Q: What is the target, and how does the starting antibody Fv sit on it? These are the sequences.

Target, a polyhydroxyalkanoic acid system family protein from Candidatus Accumulibacter: MSDIIIRRQHGKSLAEARASAEHMASELNEEFDLSYHWDGDVMRFKRPGVAGDLSVDDQQVALNIRLGFLLFALKPTIEREIHRFFDENFPS

Starting design: VH: EVQLQQSGPELVKPGASVKISCKASGYTLKGHTMNWVKQSHGKNLEWIGLIYLSNGETRYNQKFKGKATLTVDKSSRTAYMELLSLTSEDSAVYYCARLNVLNIDNDVWGAGTTVTVSS VL: DIQMTQTTSSLSASLGDRVTISCRASQDVFLMLHWYQQKPDGTVNLLIFYISKLRSGVPSRFSGSGSGTDYSLTISNLEQEDIATYFCQQGFDEPATFGGGTKLEIK

Folding the sequences together gives this model.
């Protein structure tokens, strides 16, 4: 079950979309200590209490974030920050 | 050092309710939660729920919805758990535990409150 | 609910021994795996959080390891004060859940 879901058509080539995903992941790692790795066409994120994935195909990008239940009171703040990074790397 | 002071043991009759308290020393941070844990027969630990000490927001284990009600008095830094419609299955030791969700290495547990339900 | 399983309910060991206590989660808990010690008098203390990080003041003879669903608590050089019951606990999915505990006794 995901707590934050962002889905967008990206208008890029698949190679460009994956590069943007990698750049966003690097920024998330710097800001939030979220490590990541690719599992086929899906990028997986994690830190204590946060897990997520980002899938990229030739048309769209989808980000799903699960928050540990202890973080739910902070969800609005976390969601705003995630949206900001996503918008910077995948502007619509 | 933070300490949690729990109210004393309770002996109650079936069908009654009981309200136990947990007072925290020290200051309250935004991420502080008071968690409640039931220990049955000196063995099994079950998480009952939590309350955010700063704003009174709660989360409950589904199993304990309707059984337990969590509240907080912010001015006295005291959390409460009320147990309703008591049966012998509610006889247990109940712990409070304060956890900062942003920094869990500072969690601390109270000494426990024994609740005995007997006719 | 995430089930936490400690298959060994009690364990006997000698002073100075190295002891390993196992815990298995029914699914990934995303680093939110913690170990608690409950002394015979009922006192509960956090020992290890986030799988392997020692809480301040916990002796270095305690260590934690694991990933995914399989976790361990290791006590090296067992001391008399380590007589206790040890619980693993996950804090990722609601409800938080505990293992059944492993009681450690000195032979």
């Amino acid at each position: 079950m995901s707590d934050i879901i962002i889905r967008r058509q990206h208008g890029k080539s698949l190679a460009e979309a994956r590069a943007s995903a990698e750049h966003m992941a690097s920024e998330l790692n710097e800001e939030f200590d979220l490590s990541y790795h690719w599992d086929g066409d899906v990028m997986r994120f994690k830190r204590p209490g946060v897990a997520g994935d980002l899938s990229v195909d030739d048309q769209q990008v989808a980000l799903n974030i699960r928050l540990g239940f202890l973080l739910f009171a902070l969800k609005p703040t976390i969601e705003r920050e995630i949206h900001r990074f996503f918008d910077e790397n995948f502007p619509s | 050092e933070v300490q949690l002071q729990q109210s004393g043991p309770e002996l109650v009759k079936p069908g009654a309710s009981v309200k136990i308290s947990c007072k925290a020393s020290g200051y309250t941070l935004k991420g502080h939660t008071m968690n409640w844990v039931k220990q049955s027969h000196g063995k099994n630990l079950e998480w009952i729920g939590l309350i955010y000490l700063s704003n009174g927001e709660t989360r409950y284990n589904q199993k304990f919805k309707g059984k337990a009600t969590l509240t907080v008095d912010k001015s006295s830094r005291t959390a409460y758990m009320e147990l309703l419609s008591l049966t012998s299955e509610d006889s247990a030791v109940y712990y409070c535990a304060r956890l900062n969700v942003l920094n869990i290495d500072n969690d601390v547990w109270g000494a426990g409150t024994t609740v005995t339900v007997s006719s | 609910d995430i089930q936490m399983t400690q298959t060994t309910s009690s364990l006997s060991a000698s002073l100075g021994d190295r002891v390993t206590i196992s815990c298995r989660a029914s699914q990934d808990v995303f680093l939110m795996l913690h170990w608690y010690q409950q002394k015979p008098d009922g006192t509960v203390n956090l020992l290890i959080f986030y799988i392997s990080k020692l809480r301040s003041g916990v002796p270095s003879r305690f260590s934690g390891s694991g990933s995914g669903t399989d976790y361990s608590l290791t006590i090296s050089n067992l001391e008399q004060e380590d007589i206790a019951t040890y619980f693993c606990q996950q804090g990722f999915d609601e409800p938080a859940t505990f293992g059944g505990g492993t009681k450690l006794e000195i032979k």

A: All structures and binding outcomes here come from computational prediction, not measurement. Heavy and light chain residues carry the prefixes H: and L:, target residues have none, and numbering is sequential along each chain.

The light chain covers the target loop at P48 and G49 with L:F30, L:L31, L:M32 and L:Y50. Backbone hydrogen bonds join L:F30 to G49 and L:F92 to F69. On the neighboring hydrophobic helix, F69 meets H:W47, L:E94 and L:A96, L70 meets H:V101, and L74 meets H:L102. H:Y52 rests on A73 and hydrogen-bonds to the L70 backbone.

Q: What does L:G91N in CDR-L3 do?

A: It is predicted to boost binding greatly. The glycine only grazes F69 and L70, whereas asparagine packs against L70, probably filling space that glycine leaves empty. This mutant becomes the parent sequence, the best design so far and the basis for comparison.

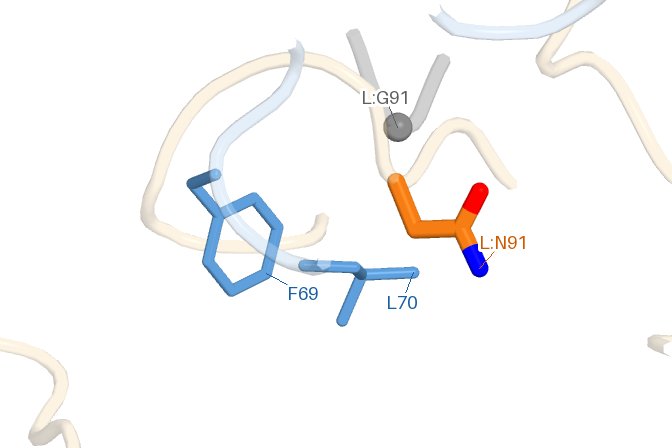
L:G91N with the old side chain in gray, the new one in orange, and target residues F69 and L70 in blue. These views use one predicted model apiece and draw its polar contacts as dashes; the text goes by what most predictions agree on, which may be fewer bonds.

Q: What about the adjacent replacement, L:F92W?

A: Predicted binding is about the same, so the parent sequence stays. Either ring lies against G49, R66, L67 and G68, and the backbone bond to F69 persists. Nearby, L:F30 gains contact with R66 and L:L31 with K46, but L:F30 loses its hydrogen bond to G49 and L:D93 its salt bridge to R66. These changes may offset each other.

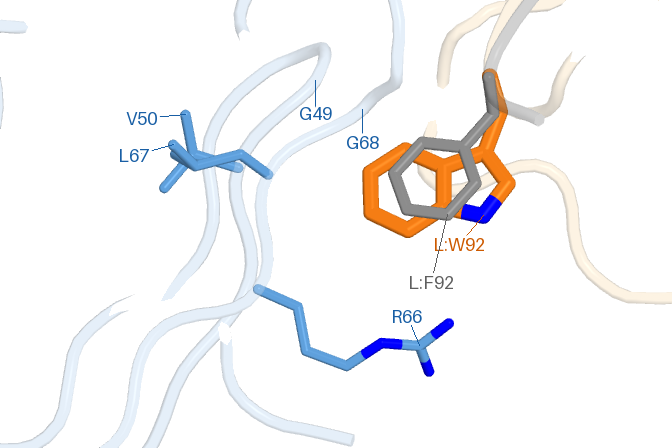
L:F92W beside target residues G49, V50, R66, L67 and G68.

Q: How does H:V101I in CDR-H3 fare?

A: The predicted effect is neutral, and valine is retained. Isoleucine keeps the L70 contact and also reaches L74, with no evident benefit from the extra carbon.

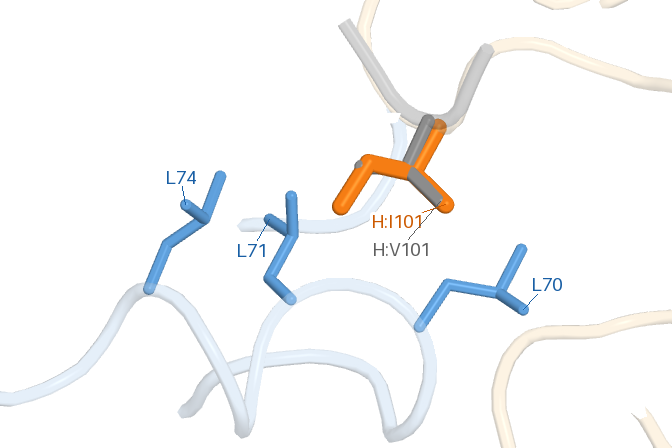
H:V101I with target residues L70, L71 and L74.

Q: And L:F30V in CDR-L1?

A: This mutant is predicted to bind more tightly and becomes the parent sequence. Both residues make the backbone bond to G49, but phenylalanine packs only against A51, while valine nestles against G49, V50 and A51. A compact, branched side chain seems to fit better where the target loop joins the strand. L:L31 also gains contact with K46.

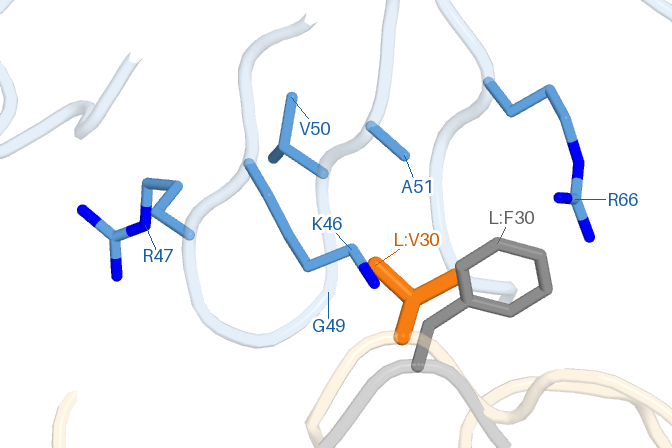
L:F30V among target residues K46, R47, G49, V50, A51 and R66.

Q: What happens with H:L102I in CDR-H3?

A: The calculation shows no real preference, so leucine stays. Both isomers lie against L74, which suggests that the branching point matters little.

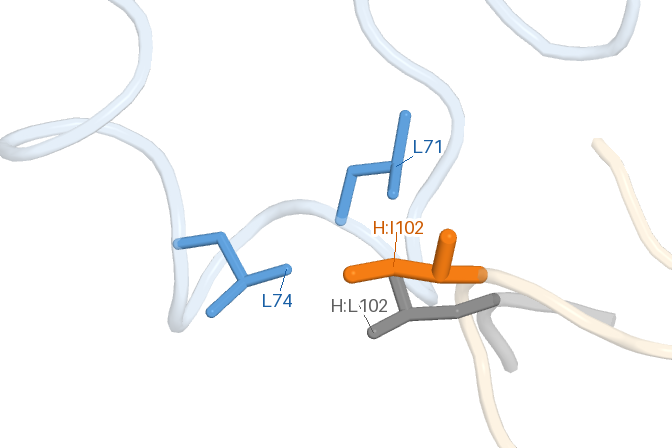
H:L102I near target residues L71 and L74.

Q: What about H:Y52F in CDR-H2 together with L:V30W?

A: The pair brings a large predicted loss and is not kept. Without the hydroxyl, H:F52 gives up the hydrogen bond to the L70 backbone and instead leans on F72 and A73. L:W30 keeps the G49 backbone bond and the A51 contact, but loses valine's packing with G49 and V50, resembling the earlier phenylalanine. Either change could be costly, and this mutant cannot separate them.

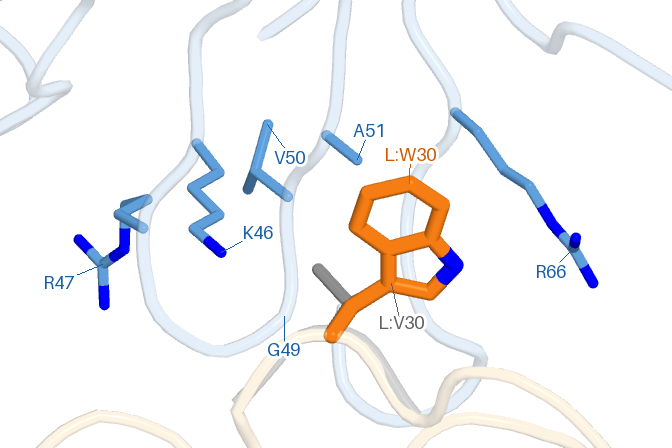
L:V30W with target residues K46, R47, G49, V50, A51 and R66.

Q: How does H:G31N in CDR-H1 do when paired with H:L102I?

A: The predicted effect is positive, and both replacements enter the parent sequence. H:G31 has no steady target contact, while the asparagine brushes L74. At H:102, packing against L74 fades to a light touch. Since H:L102I alone is neutral, the gain probably comes from H:G31N or from the combination, but these faint contacts do not explain it.

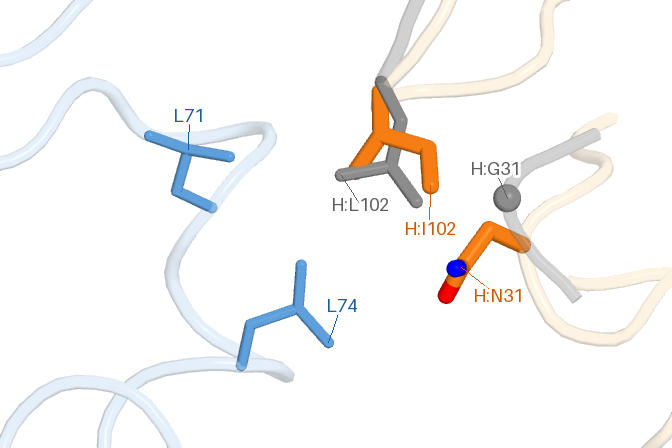
H:G31N and H:L102I beside target residues L71 and L74.

Q: What is the result for H:V101D?

A: It is predicted to diminish binding, so valine stays. Aspartate still meets L70, but a charge beside that leucine probably sheds water without finding a polar partner. Elsewhere, L:A96 loses contact with F69, and H:R59 shifts from F72 to F69.

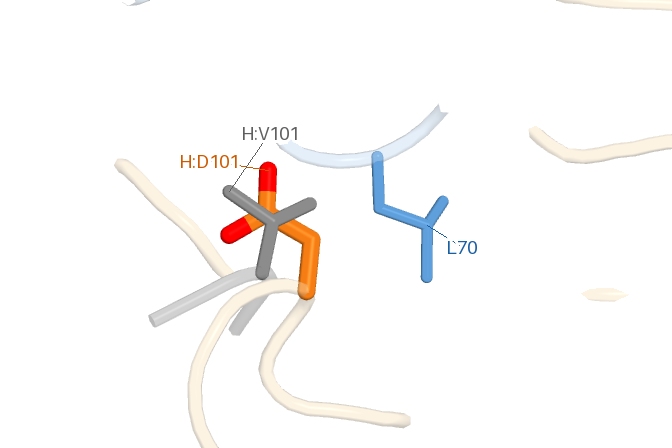
H:V101D next to target residue L70.

Q: And L:Y50F in CDR-L2?

A: Predicted binding is essentially unchanged, and the replacement is not adopted. Either ring rests on P48, so the hydroxyl appears dispensable. H:R59 loses its F72 contact at no apparent cost.

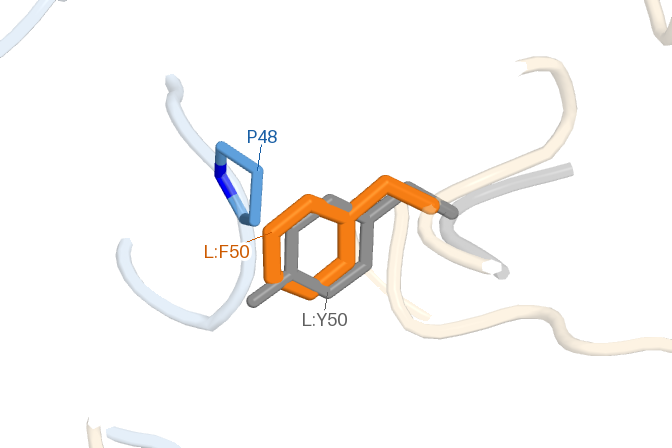
L:Y50F next to target residue P48.

Q: How does H:V101T compare with the parent sequence?

A: The two are about level in the calculation, and valine remains. Threonine has nearly the same shape and keeps the L70 contact. Taken with isoleucine and aspartate, this suggests that the site accepts uncharged, branched side chains, even a polar one, more readily than a negative charge.

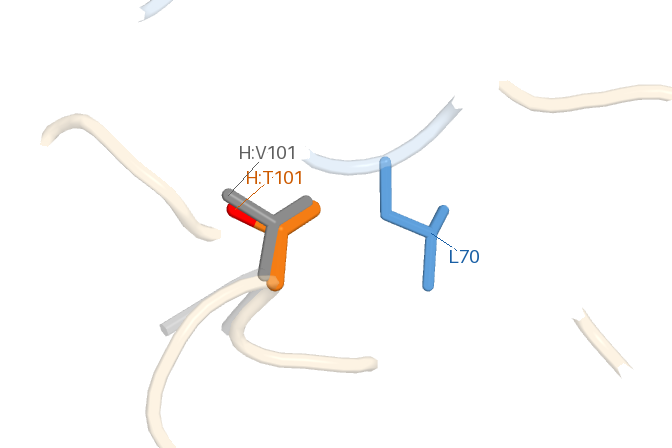
H:V101T with target residue L70.

Q: What does L:M32L in CDR-L1 do?

A: There is no clear predicted gain or loss, so methionine stays. Leucine covers P48 and G49 as methionine does, and probably offers a similar nonpolar surface.

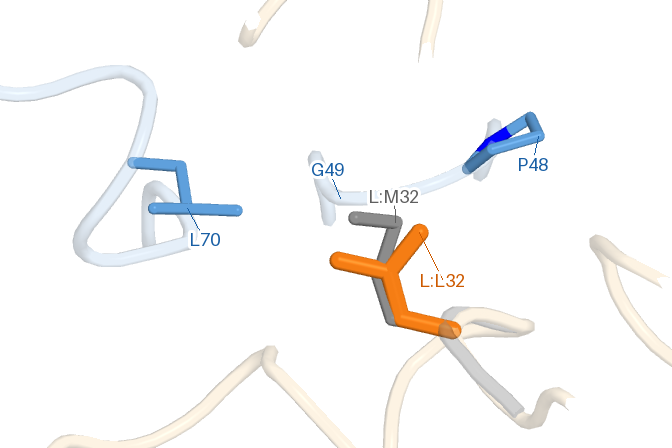
L:M32L near target residues P48, G49 and L70.

Q: What about L:V30I?

A: This mutant is predicted to bind about as tightly as the parent sequence, which stands. Isoleucine preserves the G49 backbone bond and the packing with G49, V50 and A51. Like valine, it branches close to the backbone, which may give a fit that the aromatic residues miss.

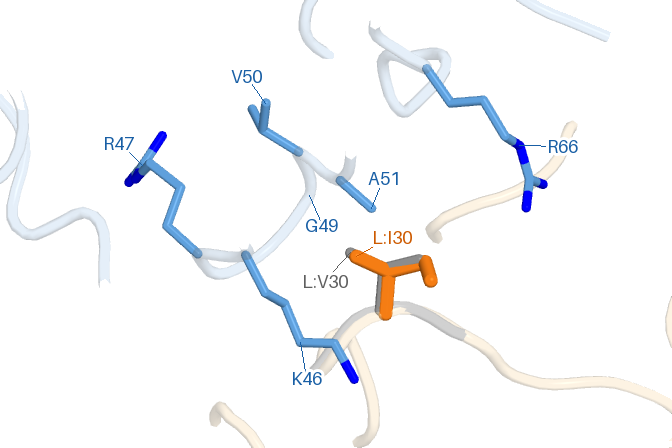
L:V30I among target residues K46, R47, G49, V50, A51 and R66.

Q: And H:H32D in CDR-H1 combined with L:F92W?

A: The predicted effect is negligible, and neither is carried forward. Neither histidine nor aspartate at H:32 steadily touches the target. Tryptophan again reproduces the contacts of L:F92, including the backbone bond to F69. H:I102 settles against L74 and L:N91 against F69, without an overall benefit.

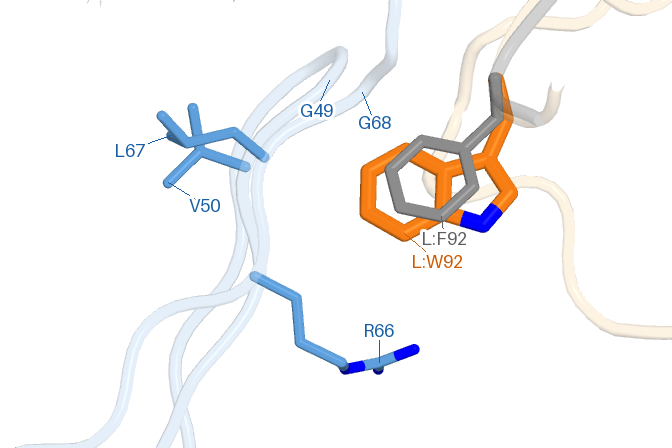
L:F92W with target residues G49, V50, R66, L67 and G68.

Q: How do L:Y50W and the CDR-L3 replacement L:D93E fare together?

A: They are neither favored nor disfavored by the calculation, so the parent sequence holds. Tryptophan lies on P48 as tyrosine does, and either acid at L:93 only skims F69. H:R59 again loses contact with F72.

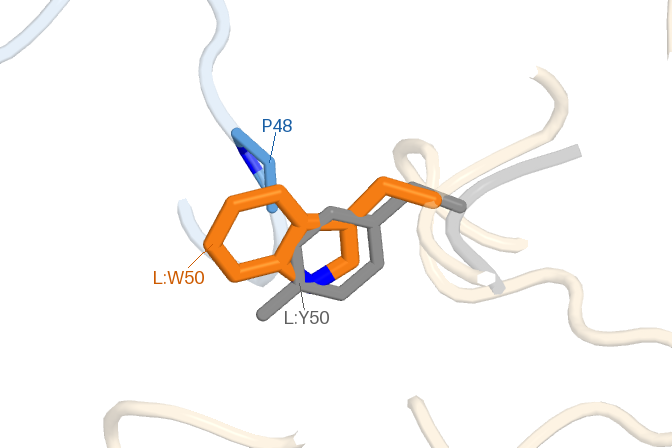
L:Y50W beside target residue P48.

Q: What happens with L:D93G?

A: Predicted binding hardly moves, and aspartate is kept. Glycine has the same marginal contact with F69, so this side chain seems to contribute little. A salt bridge appears between L:D28 and R66 without changing the outcome.

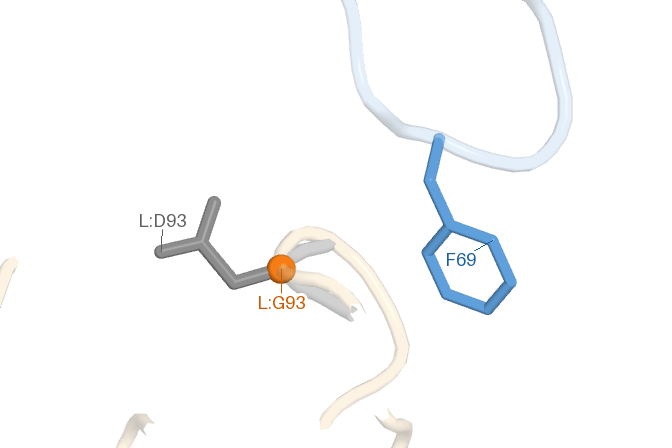
L:D93G near target residue F69.

Q: Which design is best overall?

A: It is the mutant carrying L:G91N, L:F30V, H:G31N and H:L102I. It shows a large predicted gain over the starting design, and its interface is modelled with confidence.

Final design: VH: EVQLQQSGPELVKPGASVKISCKASGYTLKNHTMNWVKQSHGKNLEWIGLIYLSNGETRYNQKFKGKATLTVDKSSRTAYMELLSLTSEDSAVYYCARLNVINIDNDVWGAGTTVTVSS VL: DIQMTQTTSSLSASLGDRVTISCRASQDVVLMLHWYQQKPDGTVNLLIFYISKLRSGVPSRFSGSGSGTDYSLTISNLEQEDIATYFCQQNFDEPATFGGGTKLEIK

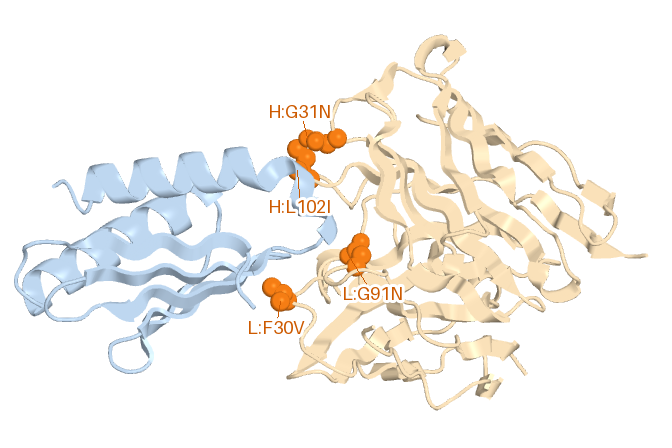
The whole final complex, with the target in pale blue, the binder in pale orange, and side chains that differ from the start as orange spheres.

Q: So what does this target want from a binder?

A: The predictions favor close packing around the helix residues F69 and L70. In the final design, H:W47, L:E94 and L:A96 surround F69, while H:L99, H:V101 and L:N91 meet L70. Asparagine is strongly favored over glycine at L:91, and H:101 accepts valine, isoleucine or threonine. Further along, H:R59 meets F72 and H:Y52 meets A73, though the tyrosine's earlier hydrogen bond is no longer evident. H:N31 with H:I102 is favored near L74, for unclear reasons.

Around P48 and G49, the predictions favor valine or isoleucine at L:30, with its backbone bonded to G49. Tyrosine, phenylalanine and tryptophan all serve at L:50, as do methionine or leucine at L:32, and phenylalanine or tryptophan at L:92, whose backbone bonds to F69. L:L31 lies along K46, R47 and P48, and L:D28 forms a salt bridge with K46.

The calculation disfavors aspartate at H:101, phenylalanine at L:30 and, strongly, tryptophan at L:30 combined with loss of the H:Y52 hydroxyl. Enlarging a side chain that already packs well brings no predicted gain in these mutants.